The target was a DUF1818 domain-containing protein from Synechococcus sp. PCC 7502.

Target sequence: MSGEGWRLGYSPDAEVFVGLVGAENWAIELTEQELTDFYRLSLQLIETMAAMQAELADEEKLTCSAQTTNISIEASGFADSFTIHLQLLNGRRGEGIWTSRAIAEILRTLVQIYP

Starting nanobody (both chains numbered sequentially): QVQLVESGGGLVQAGGSLKVSCAASGRLSDFAFVAWFRQAPGKEREFVSGIIRGIITVYADSVKGRFTISRDNTKNTVSLQMDSLKPEDTAVYYCAAAKNIGGGGVREEAFDYWGQGTQVTVSS

In silico complex, binder last:
């Protein structure tokens, strides 16, 4: 499954890497726990960025971060125009970055296919 | 009703490190947003860093990568580890808390409870 600036794969019968997330020219395989953490933390960060949006025009640039033992996710930029950065923390060292629009589409798709 | 008390301020040379801590009379987990602000002489109070719902850390761009905020549930404290300190970091550092995340974002008006502050001085 894919869209502008994103790719998503889910194979629940895979032995190790049930998930794949990426963009047009890169992808990262994810274990079930990494995929679960990615979904949960990304949703929380998007909701937080939305709650931080100022009612007036002049916004401050912020960095919001959350992590588990497996992954780190960082949202950087303005509340209505930010990027999401994923970093794997265990022995596999993978990282990737999306726009806020791309990550929102990934999460919407995940909700439909992830049990 | 809720009292916030900062500690750990002091004098440090540029490039050095310092940790400030905030203790609360009530449980810090009851607040949706616990934050550090700072005020340098002649300037307005500005947001430095905060913790939202105990999970999300937030940093102003000027301190990103140098400062680390953390919460200790056992001690009921929120701390700010400040590394690579610069003379521009000299300020009174304030702990603040909000029960809810409202429309004020990281502005001081979004926070209902404030400590008295602790002085941090970074010498050249």
């Amino acid at each position: 499954m894919s869209g502008e600036g994103w790719r998503l794969g889910y194979s629940p019968d895979a032995e190790v890497f049930v998930g794949l997330v990426g963009a047009e020219n890169w992808a990262i395989e994810l274990t079930e726990q990494e995929l679960t953490d990615f979904y949960r933390l990304s949703l929380q960060l998007i909701e937080t960025m939305a709650a931080m949006q100022a009612e007036l025009a002049d916004e401050e640039k912020l960095t919001c971060s959350a992590q588990t033992t497996n992954i780190s996710i960082e949202a950087s930029g303005f509340a209505d125009s930010f990027t999401i950065h994923l970093q794997l923390l265990n022995g596999r060292r993978g990282e990737g970055i999306w726009t806020s629009r791309a990550i929102a589409e990934i999460l919407r798709t995940l909700v439909q296919i992830y049990p | 009703q809720v009292q916030l008390v900062e500690s750990g301020g002091g004098l440090v040379q540029a490039g050095g490190s310092l940790k400030v801590s905030c203790a609360a009379s009530g449980r810090l987990s009851d607040f949706a947003f616990v934050a550090w602000f700072r005020q340098a002489p002649g300037k307005e109070r500005e947001f430095v860093s905060g913790i939202i719902r105990g999970i999300i850390t937030v940093y102003a761009d000027s301190v990103k990568g140098r400062f680390t905020i953390s919460r200790d549930n056992t001690k009921n404290t929120v701390s700010l580890q400040m590394d690579s300190l610069k003379p521009e970091d000299t300020a009174v550092y304030y702990c603040a808390a909000a029960k809810n995340i409202g429309g004020g974002g990281v502005r001081e008006e979004a926070f209902d409870y404030w400590g008295q502050g602790t002085q941090v001085t970074v010498s050249s």

All structures and shifts in binding described here were computed, not measured.

With F33→V, T57→R and R107→Y, the binder was predicted to hold the target less firmly. In CDR1, the smaller V33 lost contact with target M52, which framework F47 picked up. In CDR2, R57 kept the backbone pairing with target S65 but lacked threonine's extra hydrogen bond. These losses may have outweighed the new contacts of CDR3 Y107 with target A54 and E55.

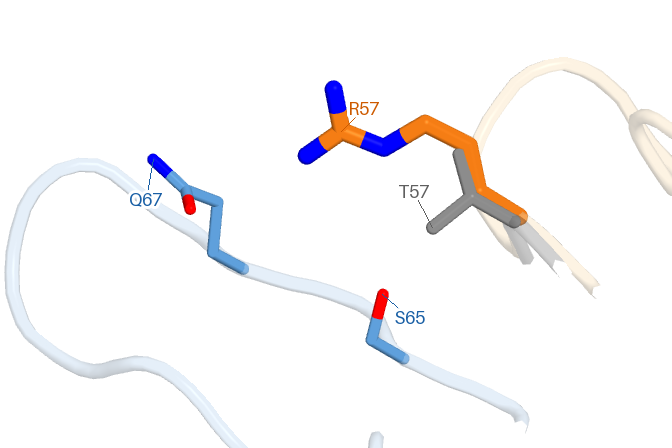
T57→R near target S65 and Q67, with the old side chain gray, the new one orange and target residues blue. Only one of the repeated predictions is pictured each time, with dashes for its possible hydrogen bonds; the discussion ignores those that don't recur across predictions.

The interaction made by the I56→R, Y59→W mutant lost predicted strength against the working design. It could not be placed reliably on the target. In CDR2, I56 had rested against target helix residues Q44, L45 and T48, and Y59 had paired backbones with target T63. A long, charged arginine plausibly suited that partly nonpolar patch poorly.

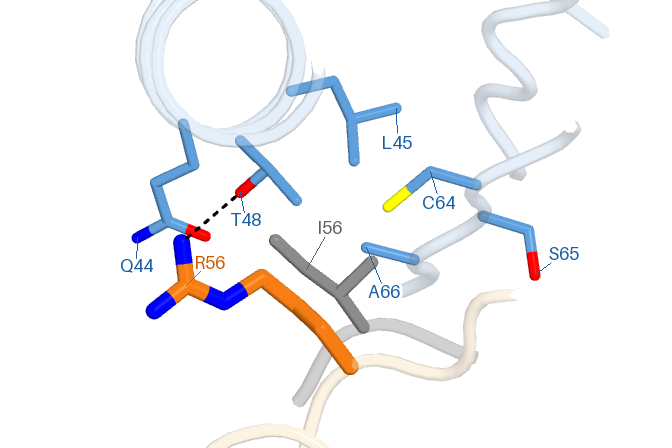
I56→R with target Q44, L45, T48 and C64 to A66.

Together, I52→V, T57→L and G102→V improved modelled target engagement, and this mutant became the working design. L57 kept the backbone bond to target S65, which needs no particular side-chain group. V52 in CDR2 only grazed target T48 and M52, as isoleucine had, and V102 in CDR3 lost a faint contact with target A51. The contacts did not explain the gain.

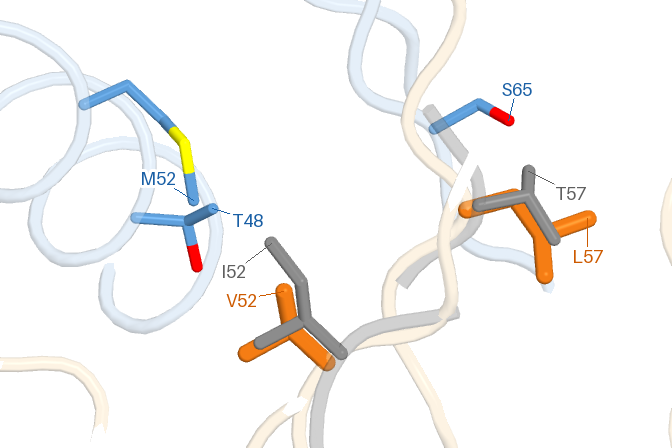
T57→L and I52→V with target T48, M52 and S65.

Compared with the working design, the binder carrying V58→P, G103→S and G104→R showed a large loss of predicted affinity. No dependable binding mode emerged. The two CDR3 glycines had only brushed target A54 and E55, but V58 lay against the target strand, between binder residues paired with it. Proline lacks a backbone NH and may have distorted that pairing.

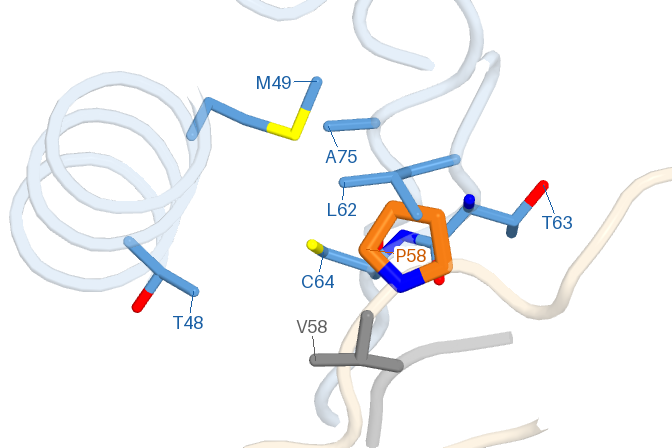
V58→P laid onto the earlier pose, with target T48, M49, L62 to C64 and A75.

With V52→D and G104→W, the modelled binder held the target far less firmly. W104 reached target M52 and E55, and binder I55 gained target L41 and A66, but framework K64 lost a hydrogen bond to target S76. D52 made no lasting contact. A charge placed near the nonpolar target M52 may have been costly, as may tryptophan's bulk.

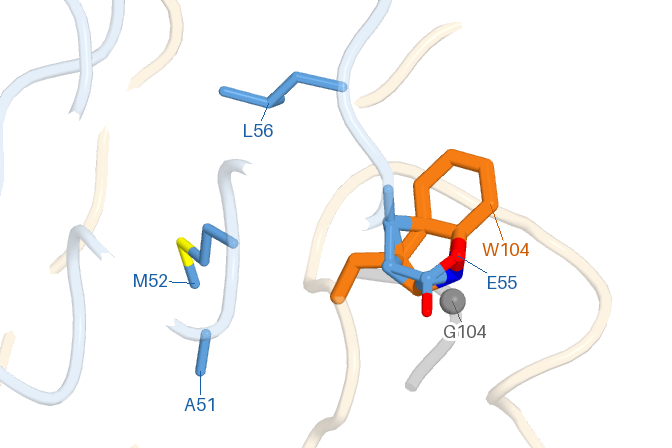
G104→W with target A51, M52, E55 and L56, the old binder laid onto the new pose.

The interaction made by the I56→V, I101→L mutant gained predicted strength, and both changes were carried forward. V56 kept isoleucine's contacts with target Q44, L45, T48 and C64, and L101 in CDR3 still leaned on target A51. With partners unchanged, a better fit of these nonpolar side chains was only a possible explanation.

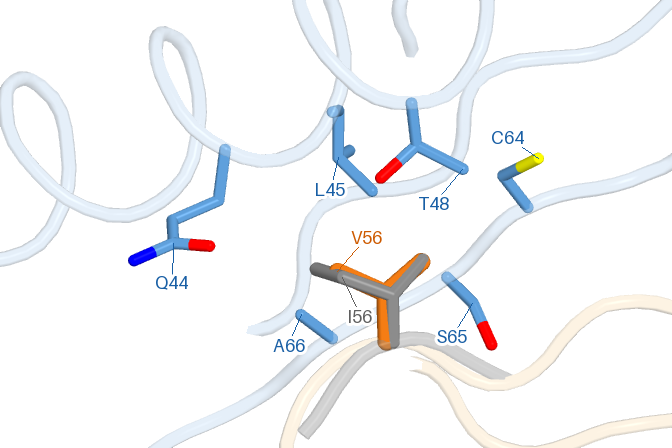
I56→V with target Q44, L45, T48 and C64 to A66.

F33→L with V56→I left modelled engagement comparable to the working design, which was retained. L33 still reached target M52, and binder F47 and V52 added contacts, while I56 lost target Q44 and binder R53 lost its salt bridge to target E47. Position 56 appeared to accept either branched side chain.

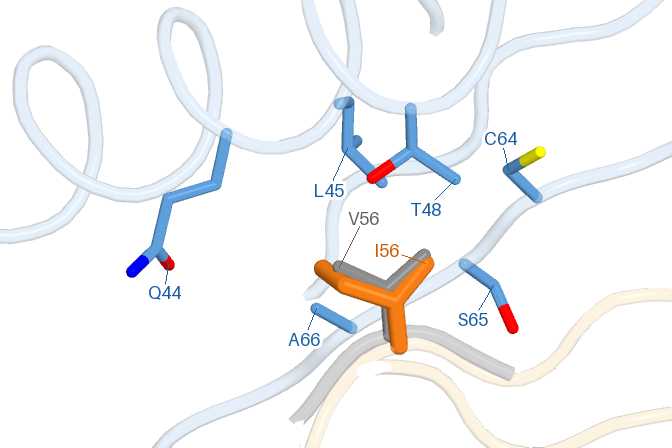
V56→I with target Q44, L45, T48 and C64 to A66.

The binder carrying V52→P, L57→P and L101→I showed a large loss of predicted affinity. Its position on the target was uncertain. L57 had paired backbones with target S65, and proline cannot donate a backbone hydrogen bond. Two prolines in CDR2 seemed a likelier cause than restoring the isoleucine that had already contacted target A51.

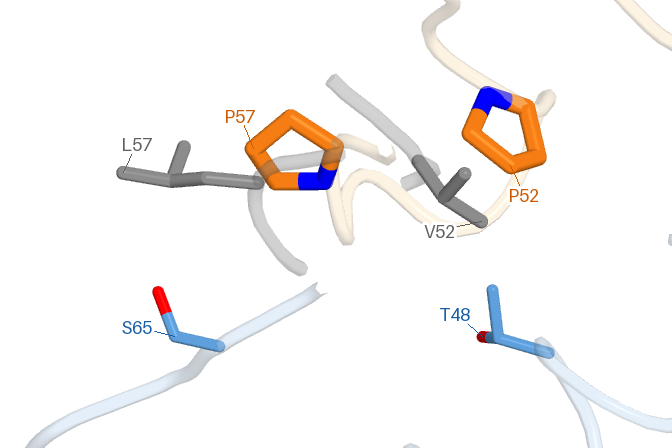
L57→P and V52→P with target T48 and S65.

With I55→E, G105→A and V106→G, the binder was predicted to hold the target more firmly, and this mutant became the working design. In CDR2, I55 had only skimmed the target, whereas glutamate formed a salt bridge with target R40, hydrogen-bonded to Q44 and lay against L41. In CDR3, A105 settled against target A51, and both it and G104 bonded to that residue's backbone. G106 gave up most contact with target M52, which binder F47 took on. Binder V56 lost target C64, and R107 its salt bridge to target E55. Either loop could have supplied the gain.

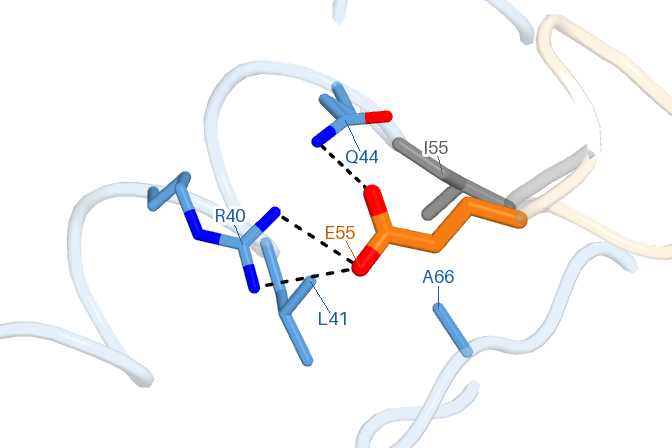
I55→E with target R40, L41, Q44 and A66.

The interaction made by the G103→R, F111→Y mutant kept about the predicted strength of the working design and was not carried forward. R103 only brushed target A50, A51 and Q53, much as glycine had brushed A51 and A54. Neither aromatic residue at CDR3 position 111 engaged the target, so both sites appeared peripheral.

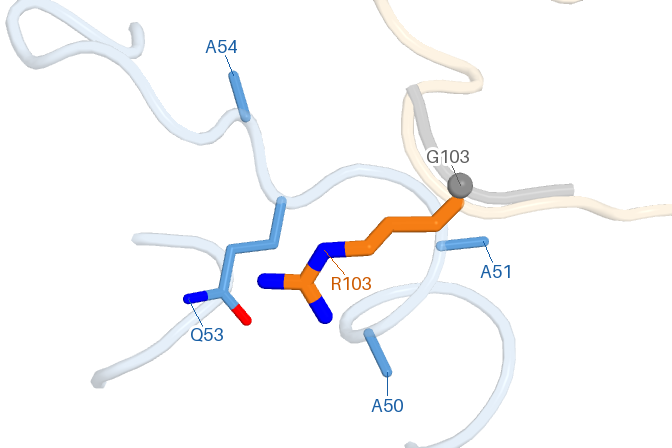
G103→R with target A50, A51, Q53 and A54.

V58→S, G103→H and G104→F together reduced modelled engagement. S58 still touched target C64, but the binder shifted, and L101, F104 and A105 all lost target A51. Framework F37 and F47 met target E55 and L56, while binder E46 approached the like-charged target E60. Either a polar residue at 58 or the bulkier CDR3 could have caused the shift.

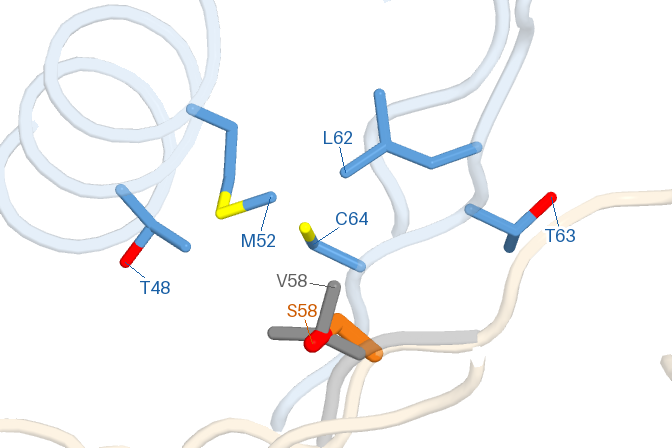
V58→S with target T48, M52 and L62 to C64.

The binder carrying L28→F and R53→N showed essentially no change in predicted affinity, and the working design stood. Position 28 in CDR1 stayed clear of the target. N53 in CDR2 gave up arginine's salt bridge with target E47, suggesting that this pair contributed little.

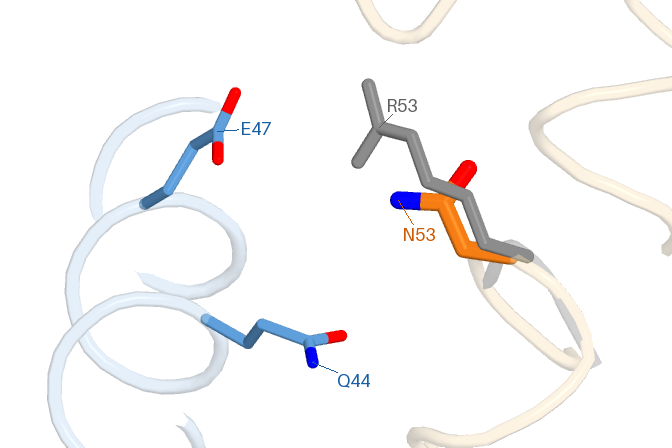
R53→N with target Q44 and E47.

With F33→M, V58→F and G104→S, the binder was predicted to hold the target far less firmly. The model gave no trustworthy placement. The original residues had contacted target M52, C64 and A51, respectively. A phenyl ring may have been too large for valine's place beside the target strand, though it was not tested alone.

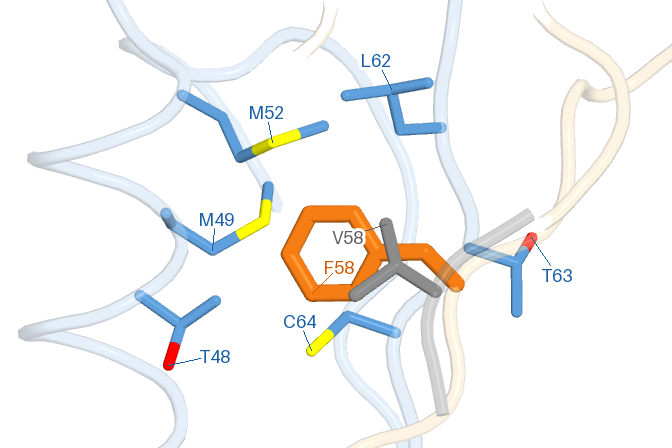
V58→F with target T48, M49, M52 and L62 to C64.

The interaction made by the L101→R, A105→Y mutant lost predicted strength. L101 had lain against target E47 and A51, and A105 against A51, but neither replacement held any contact. Binder G104 lost its backbone bond too, and framework E46 neared target E60, despite new contacts from F47 and D61. The larger side chains probably kept CDR3 off the helix.

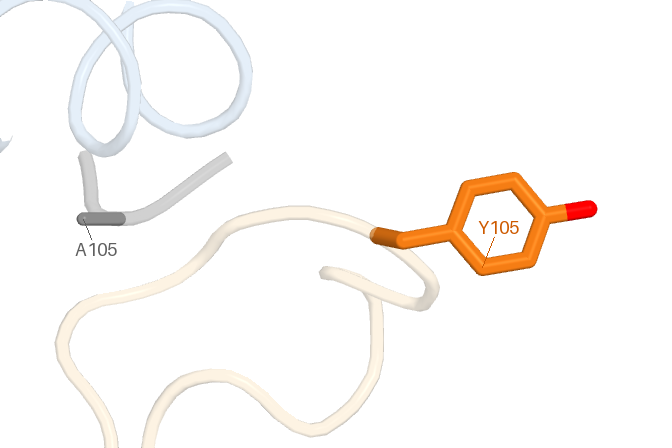
A105→Y, with the old binder laid onto the new pose and no target residue near enough to draw.

V58→F with G104→T sharply reduced modelled engagement. F58 reached target T48, M49 and L62 as well as C64, and binder F47 gained contacts. However, T104 and A105 lost their backbone bonds to target A51, binder E55 lost its bond to target Q44, and V56 left target T48. The ring may have wedged the binder away from the helix.

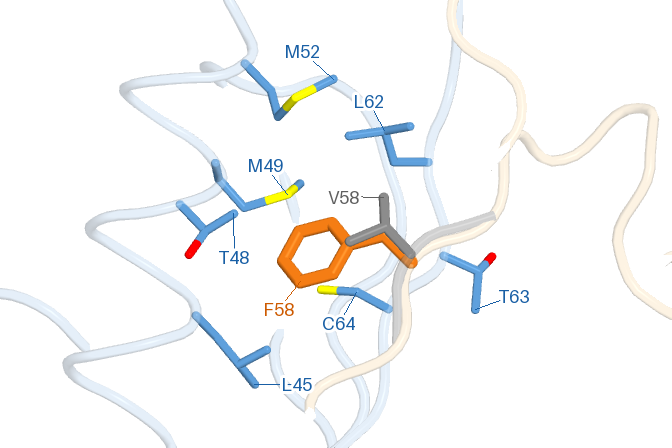
V58→F with target L45, T48, M49, M52 and L62 to C64.

The binder carrying G104→D and R107→Y showed no real change in predicted affinity and was not adopted. D104 and A105 lost target A51, Y107 lost arginine's contact with target E55, and binder E46 neared target E60. New contacts of framework F47 and D61 with target L56 and L62 may have compensated. Neither G104 nor the backbone bonds to target A51 therefore seemed essential.

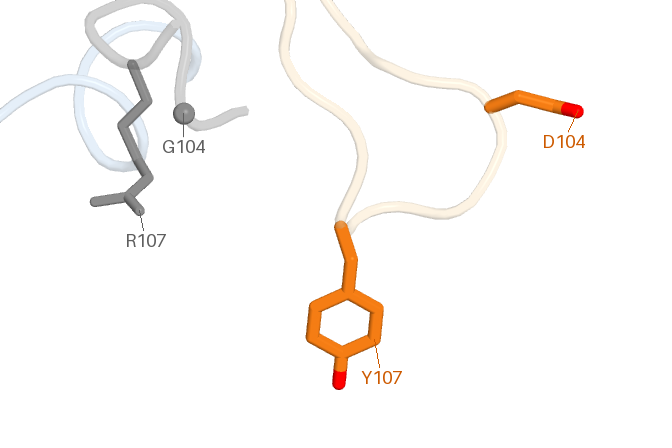
G104→D and R107→Y, with the old binder laid onto the new pose and no target residue near enough to draw.

With E55→R, V56→I and G106→P, the modelled binder held the target far less firmly. R55 lost glutamate's hold on target R40, L41 and Q44, and carried the same charge as R40. I56 kept valine's contacts. P106 reached target M52, but binder G104 and A105 came off target A51. Charge reversal and a stiffened CDR3 were both plausible causes.

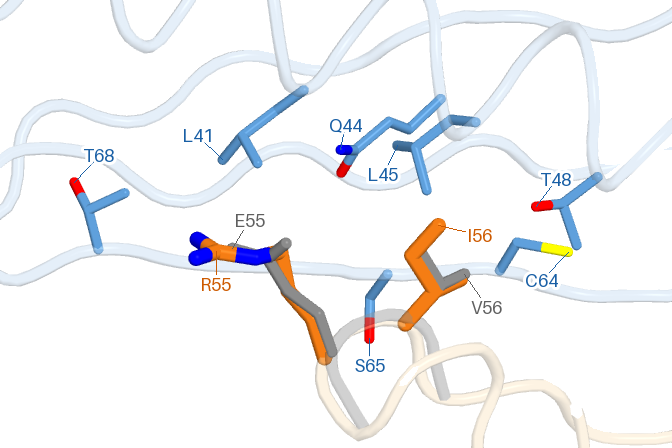
V56→I and E55→R with target L41, Q44, L45, T48, C64, S65 and T68.

The interaction made by the R53→E, E55→S, V58→T mutant lost predicted strength. S55 kept the hydrogen bond to target Q44 but lost R40 and L41. E53 lost the bridge to target E47, while the more polar T58 still touched target C64. Since removing the bridge at 53 had been tolerated earlier, losing the one to R40 was the likelier cost.

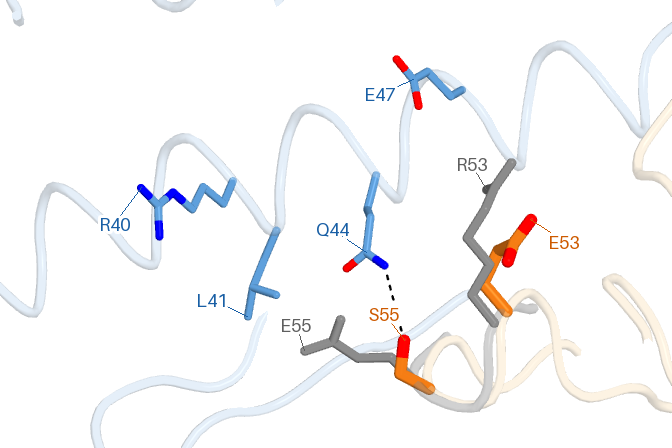
E55→S and R53→E with target R40, L41, Q44 and E47.

The best design overall carried I52→V, I55→E, I56→V, T57→L, I101→L, G102→V, G105→A and V106→G. It was predicted to bind far better than the start, with a confidently modelled interface.

Final sequence: QVQLVESGGGLVQAGGSLKVSCAASGRLSDFAFVAWFRQAPGKEREFVSGIVRGEVLVYADSVKGRFTISRDNTKNTVSLQMDSLKPEDTAVYYCAAAKNLVGGAGREEAFDYWGQGTQVTVSS

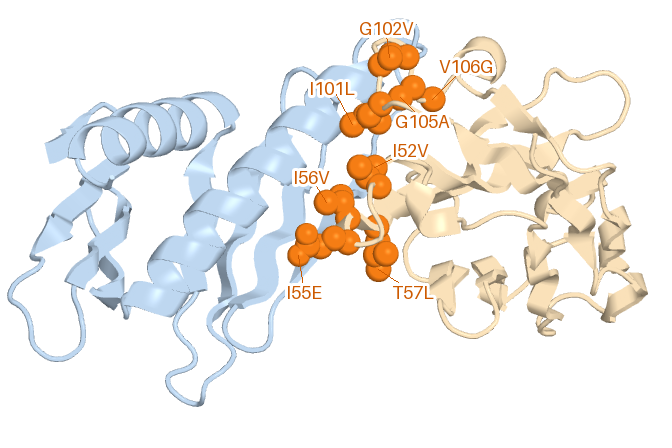
The final complex, with the target pale blue, the binder pale orange and side chains differing from the start as orange spheres.

The predictions favored a CDR2 that paired with the target strand, through the backbones of binder 57 and 59 to target S65 and T63, while its side chains met the helix. They favored glutamate at binder 55 for target R40 and Q44, valine or isoleucine at 56 for Q44, L45 and T48, and valine at 58 for C64. Binder F33 and F47 covered target M52, and framework D61 and K64 held target K61, T63 and E74. In CDR3, leucine at 101 and alanine at 105 suited target A51, while positions 103 and 111, like 53 in CDR2, tolerated substitution.

Although changes were always tested in combination, the predictions argued against proline in CDR2, arginine at binder 55 or 56, aspartate at 52, aromatic or polar residues at 58, and bulky side chains at 104 or 105.